Substitutions in a minibinder against the Staphylococcus epidermidis ferric uptake regulation protein

Target sequence: MNTNDAIKVLKENGLKYTDKRKDMLDIFVKEDKYLNAKHIQQQMDKDYPGISFDTVYRNLHLFKDLGIIESTELDGEMKFRIACTNHHHHHFICENCGETKVIDFCPIEKIKSQLPNVNIHTHKLEVYGICEECQRKAN

Starting binder sequence: RPRNYFEDIDALIWELIERLNDNEDSGDNSAATLRESIRRVEEILRALINRPVPPELRRRKREFVREYRELLMMVLRYLRRELRRQERAERRRQ

Structure prediction before any mutation:
């Protein structure tokens, strides 16, 4: 999802377009990885000095509720990224830098074969580790 | 997401968030505005927690409450901190 698509979703749901919201969304679109709210707040502080964590977080909540961003929990902390246009995919997440890689394969059908007579309604799959770049830097 | 049963509370939360953002963007951080916002958050929290639901919706109510209670509590703590800051600033001007 690009920034213009995200702005369209805001407007379609009766929410205001603001420069703050555009600049928050731009961070997600440009970095295209899982980021915590503190990272967003720090980036926003450059152009909006004194912006509070709470202001950032409640706007992220709106974006999540609208499907503009998606979230996962890593080490007890919520992290967010721009929502993909592909509806059924999973991610590798670098534990060091937050870089994401799309996993186009979903193993749910294989899992279903091992759970006969179970009605599976939903699933989540994230793969965590250290990306190539972070491994290279550690050496 | 819960079906339409919680749509009214969800709308109130969105309206609250928009109002908070508008107040910040316009620079309206008066103690009166902050107190009204706090009262509104407390009302929404009570409605969220105390909303009666049919037995078949109890699990969905728990999930909906879990999602929004932490957000609203965080907003409430923030507003109370801002109110204390604004009240201190008003006393110093006297």
């Amino acid at each position: 999802m690009n920034t213009n698509d995200a702005i369209k979703v805001l407007k379609e749901n009766g929410l205001k377009y603001t420069d703050k919201r555009k600049d928050m969304l731009d961070i997600f679109v440009k970095e295209d990885k899982y980021l915590n709210a503190k990272h967003i707040q720090q980036q926003m502080d450059k152009d909006y000095p004194g912006i509070s964590f709470d202001t950032v977080y409640r706007n992220l909540h709106l974006f999540k509720d609208l499907g503009i961003i998606e979230s996962t929990e890593l080490d007890g902390e919520m992290k967010f990224r721009i929502a993909c246009t592909n509806h059924h995919h999973h991610h590798f997440i670098c534990e060091n830098c937050g870089e994401t890689k799309v996993i186009d394969f979903c193993p749910i059908e294989k899992i279903k074969s091992q759970l006969p007579n179970v009605n599976i309604h939903t699933h989540k799959l994230e793969v965590y580790g250290i990306c190539e770049e972070c491994q290279r830097k550690a050496n | 997401r819960p079906r339409n049963y919680f749509e009214d509370i969800d709308a109130l939360i969105w309206e609250l968030i928009e109002r908070l953002n508008d107040n910040e963007d316009s620079g309206d951080n008066s103690a009166a505005t902050l107190r009204e916002s706090i009262r509104r958050v407390e009302e929404i929290l009570r409605a969220l927690i105390n909303r009666p639901v049919p037995p078949e919706l109890r699990r969905r109510k728990r999930e909906f409450v879990r999602e929004y209670r932490e957000l609203l509590m965080m907003v409430l703590r923030y507003l109370r901190r801002e109110l204390r800051r604004q009240e201190r600033a008003e006393r110093r001007r006297q």

The site on the ferric uptake regulation protein was largely helical. It comprised basic residues (Lys16, Lys20, Arg21, Arg58), nonpolar and ring-bearing residues (Leu15, Tyr57, His61, Leu62, Leu66), and the acids Asp54 and Asp65. The 94-residue binder met it with helices 1 and 3. All structures were predicted, and every outcome came from comparing modelled interfaces, not from measurement.

Round 1. Changing binder glutamate 18 to aspartate and tyrosine 68 to lysine improved predicted binding. In helix 1, Asp18 kept the salt bridge to target Arg21 and added a hydrogen bond to the target backbone at Lys16. In helix 3, Lys68 formed a salt bridge with target Asp65, replacing the tyrosine's hydrogen bond and its contact with target His61. Either could have helped, and both entered the working design.

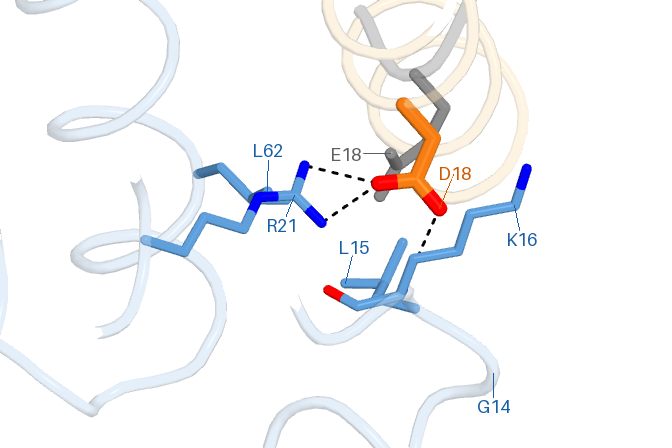
Glutamate 18 (gray) to aspartate (orange), with target residues including Leu15, Lys16 and Arg21 in blue. Here and below, any dashes link polar atoms that lie close in one sampled model; the discussion ignores those that don't recur across predictions.

Round 2. A variant with aspartate 10 to tyrosine, isoleucine 17 to glutamate and lysine 68 to arginine underperformed the working design in silico. Binder Tyr10 removed a like-charge pairing with target Asp65, and Arg68 preserved the salt bridge there. Glu17 paired with target Arg58 but gave up target Leu62, while binder Trp14 lost its hold on Asp65. These losses may have outweighed the gains.

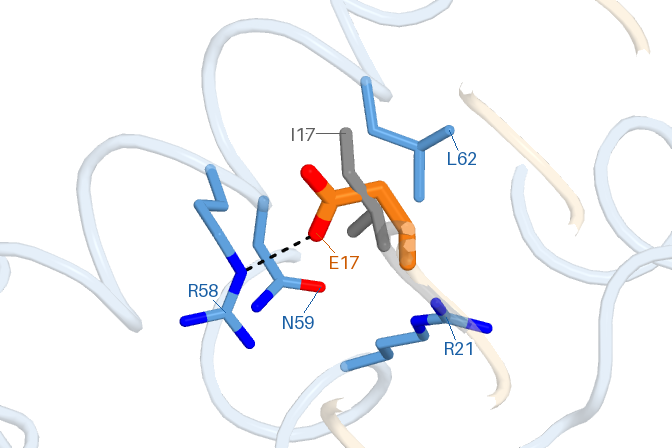
Isoleucine 17 to glutamate, with target Arg58, Asn59 and Leu62.

Round 3. Methionine 74 to aspartate was predicted to be deleterious. The helix 3 methionine had rested against target Tyr57, which the aspartate hardly reached, and binder Leu71 also lost that ring. A short, charged side chain probably covered the aromatic surface poorly.

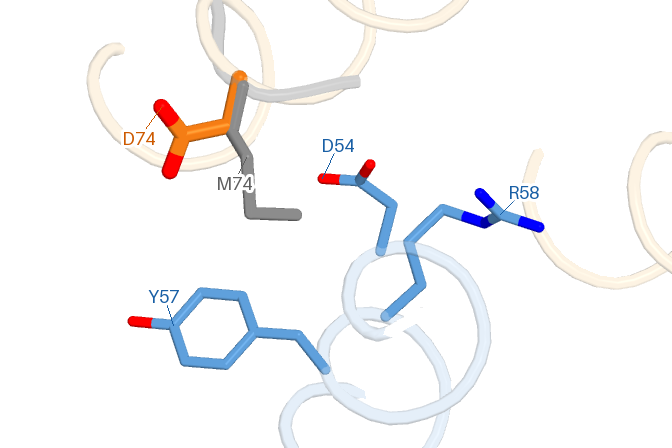
Methionine 74 to aspartate, beside target Asp54, Tyr57 and Arg58.

Round 4. With isoleucine 17 to leucine and methionine 74 to phenylalanine, predicted binding was greatly reduced. The original residues had touched target Arg58, Leu62 and Tyr57. The variant could not be placed reliably, so its contacts offered no explanation.

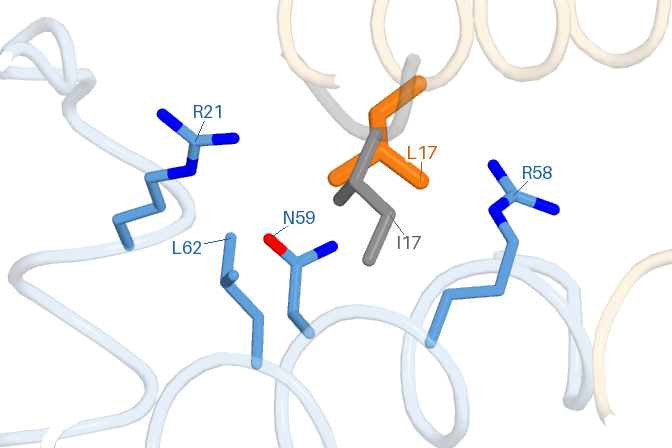
Isoleucine 17 to leucine, with target Arg58, Asn59 and Leu62.

Round 5. Leucine 71 to phenylalanine was predicted to be beneficial and was carried forward. The helix 3 ring met the same target residues as the leucine (Tyr57, Arg58 and His61), perhaps filling the space among them more fully. Binder Val75 also gained contact with Arg58.

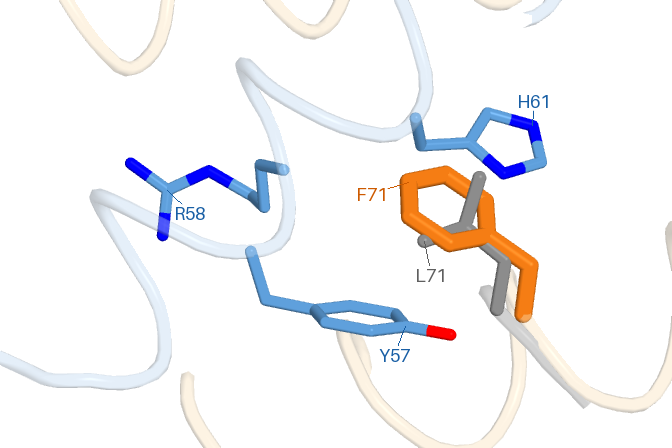
Leucine 71 to phenylalanine, among target Tyr57, Arg58 and His61.

Round 6. Together, isoleucine 17 to glutamate and glutamate 67 to glutamine were predicted to be strongly deleterious. Glu17 again traded target Leu62 for a salt bridge with target Arg58, and binder Trp14 again lost its hydrogen bond to target Asp65. Gln67 gave up a salt bridge to target Lys64, so either substitution could have contributed.

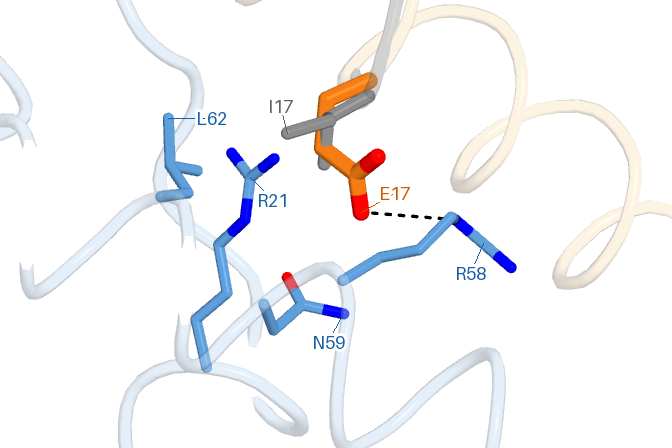
Isoleucine 17 to glutamate, near target Arg21, Arg58 and Leu62.

Round 7. The combination of aspartate 8 to arginine, asparagine 21 to aspartate and isoleucine 49 to glutamate far outperformed the working design in silico, and all three were kept. Binder Asp21 retained the hydrogen bond to target Asn59 and added salt bridges to target Arg21 and Arg58. An acid between two arginines was a plausible source of the gain, but it was not tested alone. Binder positions 8 and 49 had no stable target contact before or after.

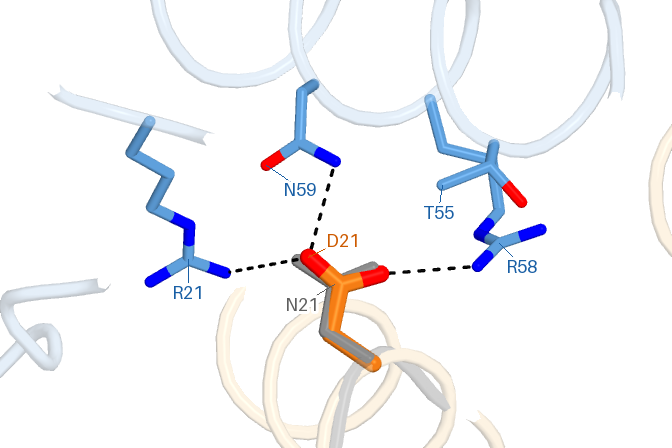
Asparagine 21 to aspartate, with target Arg21, Thr55, Arg58 and Asn59.

Round 8. After aspartate 21 to leucine, phenylalanine 71 to isoleucine and valine 75 to isoleucine, predicted binding was sharply reduced. No dependable model of the complex emerged. Leucine could not have kept the salt bridges of binder Asp21, although the cause remained unresolved.

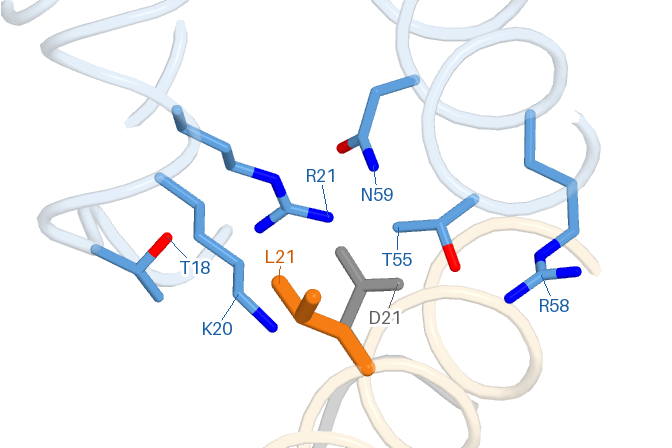
Aspartate 21 to leucine, with target Lys20, Arg21, Arg58 and Asn59.

Round 9. A variant carrying aspartate 18 to glutamate, aspartate 21 to leucine and lysine 68 to methionine underperformed severely in silico, and its placement was uncertain. It removed charged partners of target Arg21, Arg58 and Asp65. Binder Leu21, shared with round 8, may have been ill suited to its polar surroundings.

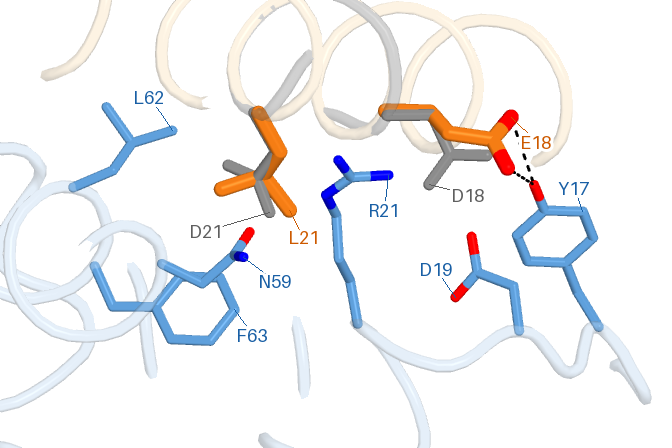
Aspartate 21 to leucine and aspartate 18 to glutamate, with the old binder laid onto the new pose near target Tyr17, Asp19, Arg21 and Phe63.

Round 10. Isoleucine 13 to leucine left predicted binding essentially unchanged and was not adopted. The helix 1 isoleucine had only grazed target His61, and the leucine made no lasting contact, consistent with a peripheral position.

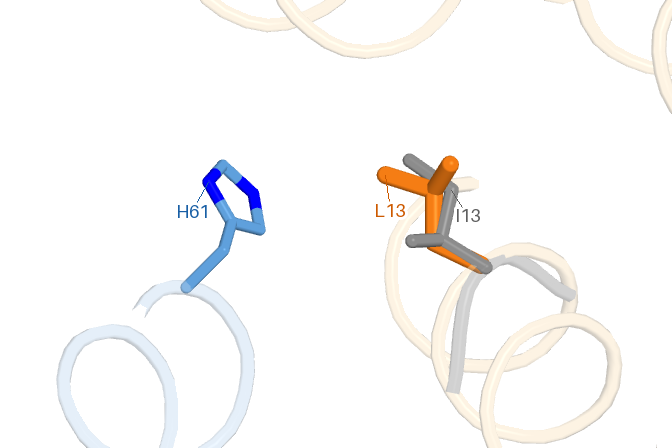
Isoleucine 13 to leucine, near target His61.

Round 11. Aspartate 25 to glutamine, methionine 74 to tyrosine and tyrosine 78 to serine were jointly predicted to be neutral. Gln25 lost the salt bridge to target Lys20. Tyr74 spread across target Phe53, Asp54 and Tyr57, and both it and Ser78 hydrogen-bonded to Asp54. Gains and losses may have cancelled, and the working design stood.

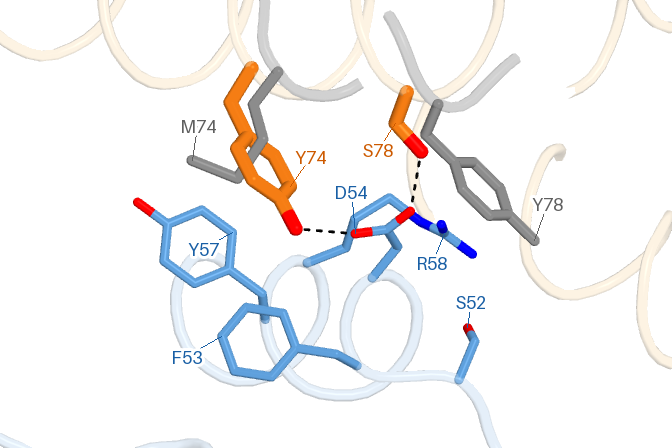
Methionine 74 to tyrosine and tyrosine 78 to serine, with target Phe53, Asp54 and Tyr57.

Round 12. Phenylalanine 71 to isoleucine roughly matched the working design in silico and was not kept. Ile71 held target Tyr57 and His61 but lost target Arg58. A ring therefore seemed dispensable, and this substitution alone did not account for round 8. The contacts did not explain why isoleucine equalled phenylalanine when leucine had not.

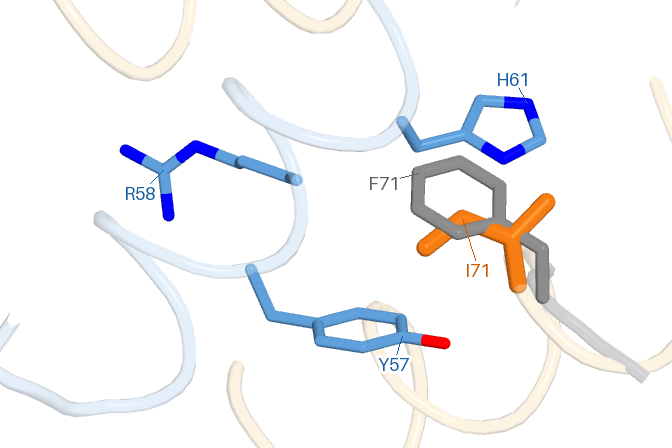
Phenylalanine 71 to isoleucine, among target Tyr57, Arg58 and His61.

Round 13. On reverting aspartate 18 to glutamate, predicted binding was about unchanged, and Asp18 stayed. Glu18 lost the backbone hydrogen bond to target Lys16 but touched target Leu15 and kept the salt bridge to target Arg21. Either acid apparently served, which pointed indirectly to binder Lys68 for the gain in round 1.

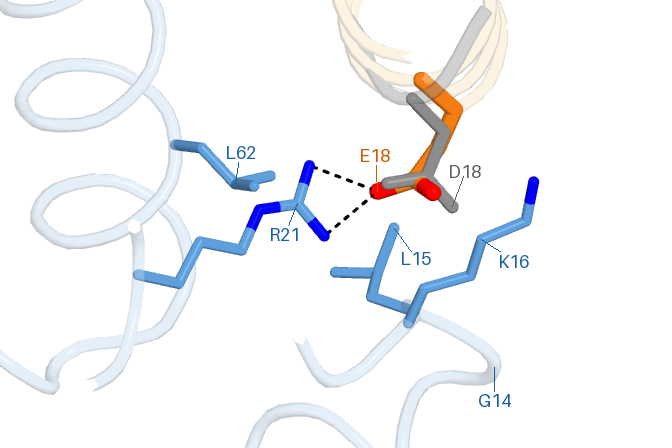
Aspartate 18 to glutamate, with target Leu15, Lys16 and Arg21.

Round 14. Isoleucine 17 to glutamine, aspartate 22 to glutamine and lysine 68 to asparagine greatly reduced predicted binding. Gln17 hydrogen-bonded to the backbone of target Leu62 but left target Arg58. Gln22 and Asn68 lost the salt bridges to target Lys16 and Asp65, respectively. Neutral amides seemed poor replacements as a group, though their separate effects were unknown.

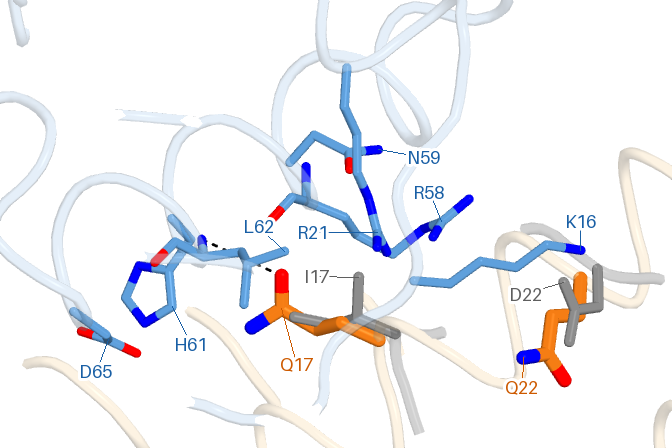
Isoleucine 17 to glutamine and aspartate 22 to glutamine, with target Lys16, Arg58 and Leu62.

Round 15. Combining lysine 68 to tyrosine, phenylalanine 71 to leucine and methionine 74 to alanine was predicted to be highly deleterious. Tyr68 offered target Asp65 a hydrogen bond in place of a salt bridge, Leu71 met the same partners with a smaller side chain, and Ala74 no longer reached target Tyr57. Lost charge pairing and thinner packing may have acted together.

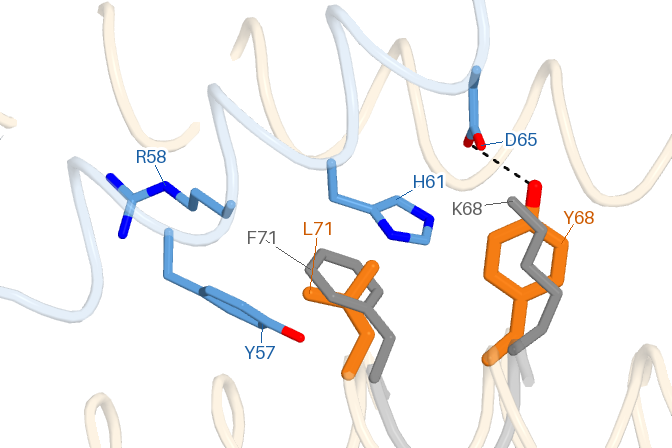
Phenylalanine 71 to leucine and lysine 68 to tyrosine, with target Tyr57, Arg58, His61 and Asp65.

Round 16. Aspartate 18 to glutamate, aspartate 21 to alanine and alanine 31 to valine were together predicted to be neutral and were not adopted. Glu18 kept its bridge to target Arg21, Val31 made no stable target contact, and binder Asp25 switched from target Lys20 to Lys16. Ala21 lost the aspartate's salt bridges and hydrogen bond. The contacts did not clearly explain this tolerance, which cautioned against crediting round 7 to Asp21 alone.

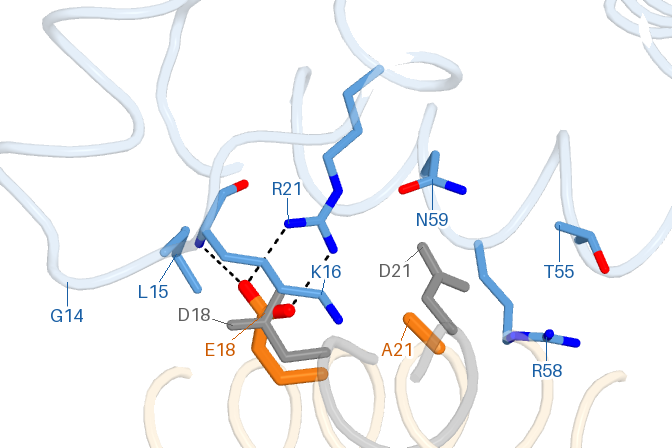
Aspartate 18 to glutamate and aspartate 21 to alanine, with target Lys16, Arg21, Arg58 and Asn59.

The best design overall was that of round 7, which far outperformed the starting binder in silico. It carried the new residues Arg8, Asp18, Asp21, Glu49, Lys68 and Phe71.

Final binder sequence: RPRNYFERIDALIWELIDRLDDNEDSGDNSAATLRESIRRVEEILRALENRPVPPELRRRKREFVREKREFLMMVLRYLRRELRRQERAERRRQ

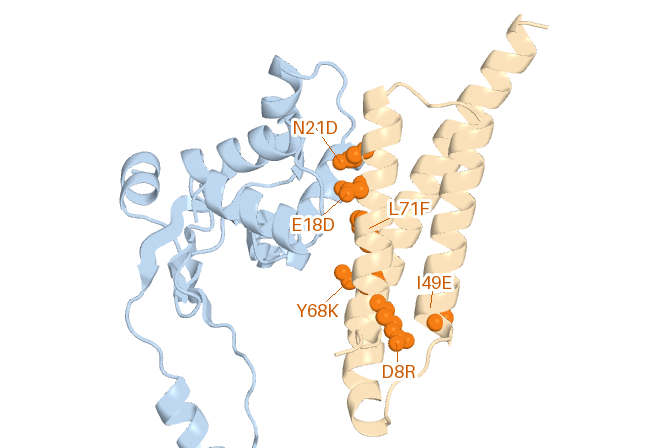
The whole final complex, with the target in pale blue, the binder in pale orange and the substituted side chains as orange spheres.

For this target, the predictions favored a nonpolar core flanked by complementary charges. On binder helix 1, Trp14 and Ile17 covered the patch around target Leu62, while acids at 18, 21, 22, 24 and 25 faced target Lys16, Lys20, Arg21 and Arg58. Either acid suited position 18, and alanine at 21 and glutamine at 25 were each tolerated in combination. Trp14 and Glu24 were never varied, so their roles rested on contacts alone.

On binder helix 3, the predictions favored lysine at 68 opposite target Asp65, phenylalanine or isoleucine at 71 against target Tyr57 and His61, and a side chain at 74 long enough to reach Tyr57, such as methionine. Binder Glu67 and Arg81 added salt bridges to target Lys64 and Asp54. The clearest choice to avoid was aspartate at 74, which reduced predicted binding by itself. Every variant that replaced Ile17 or Lys68, or placed leucine at 21, also underperformed in silico, though always alongside other substitutions.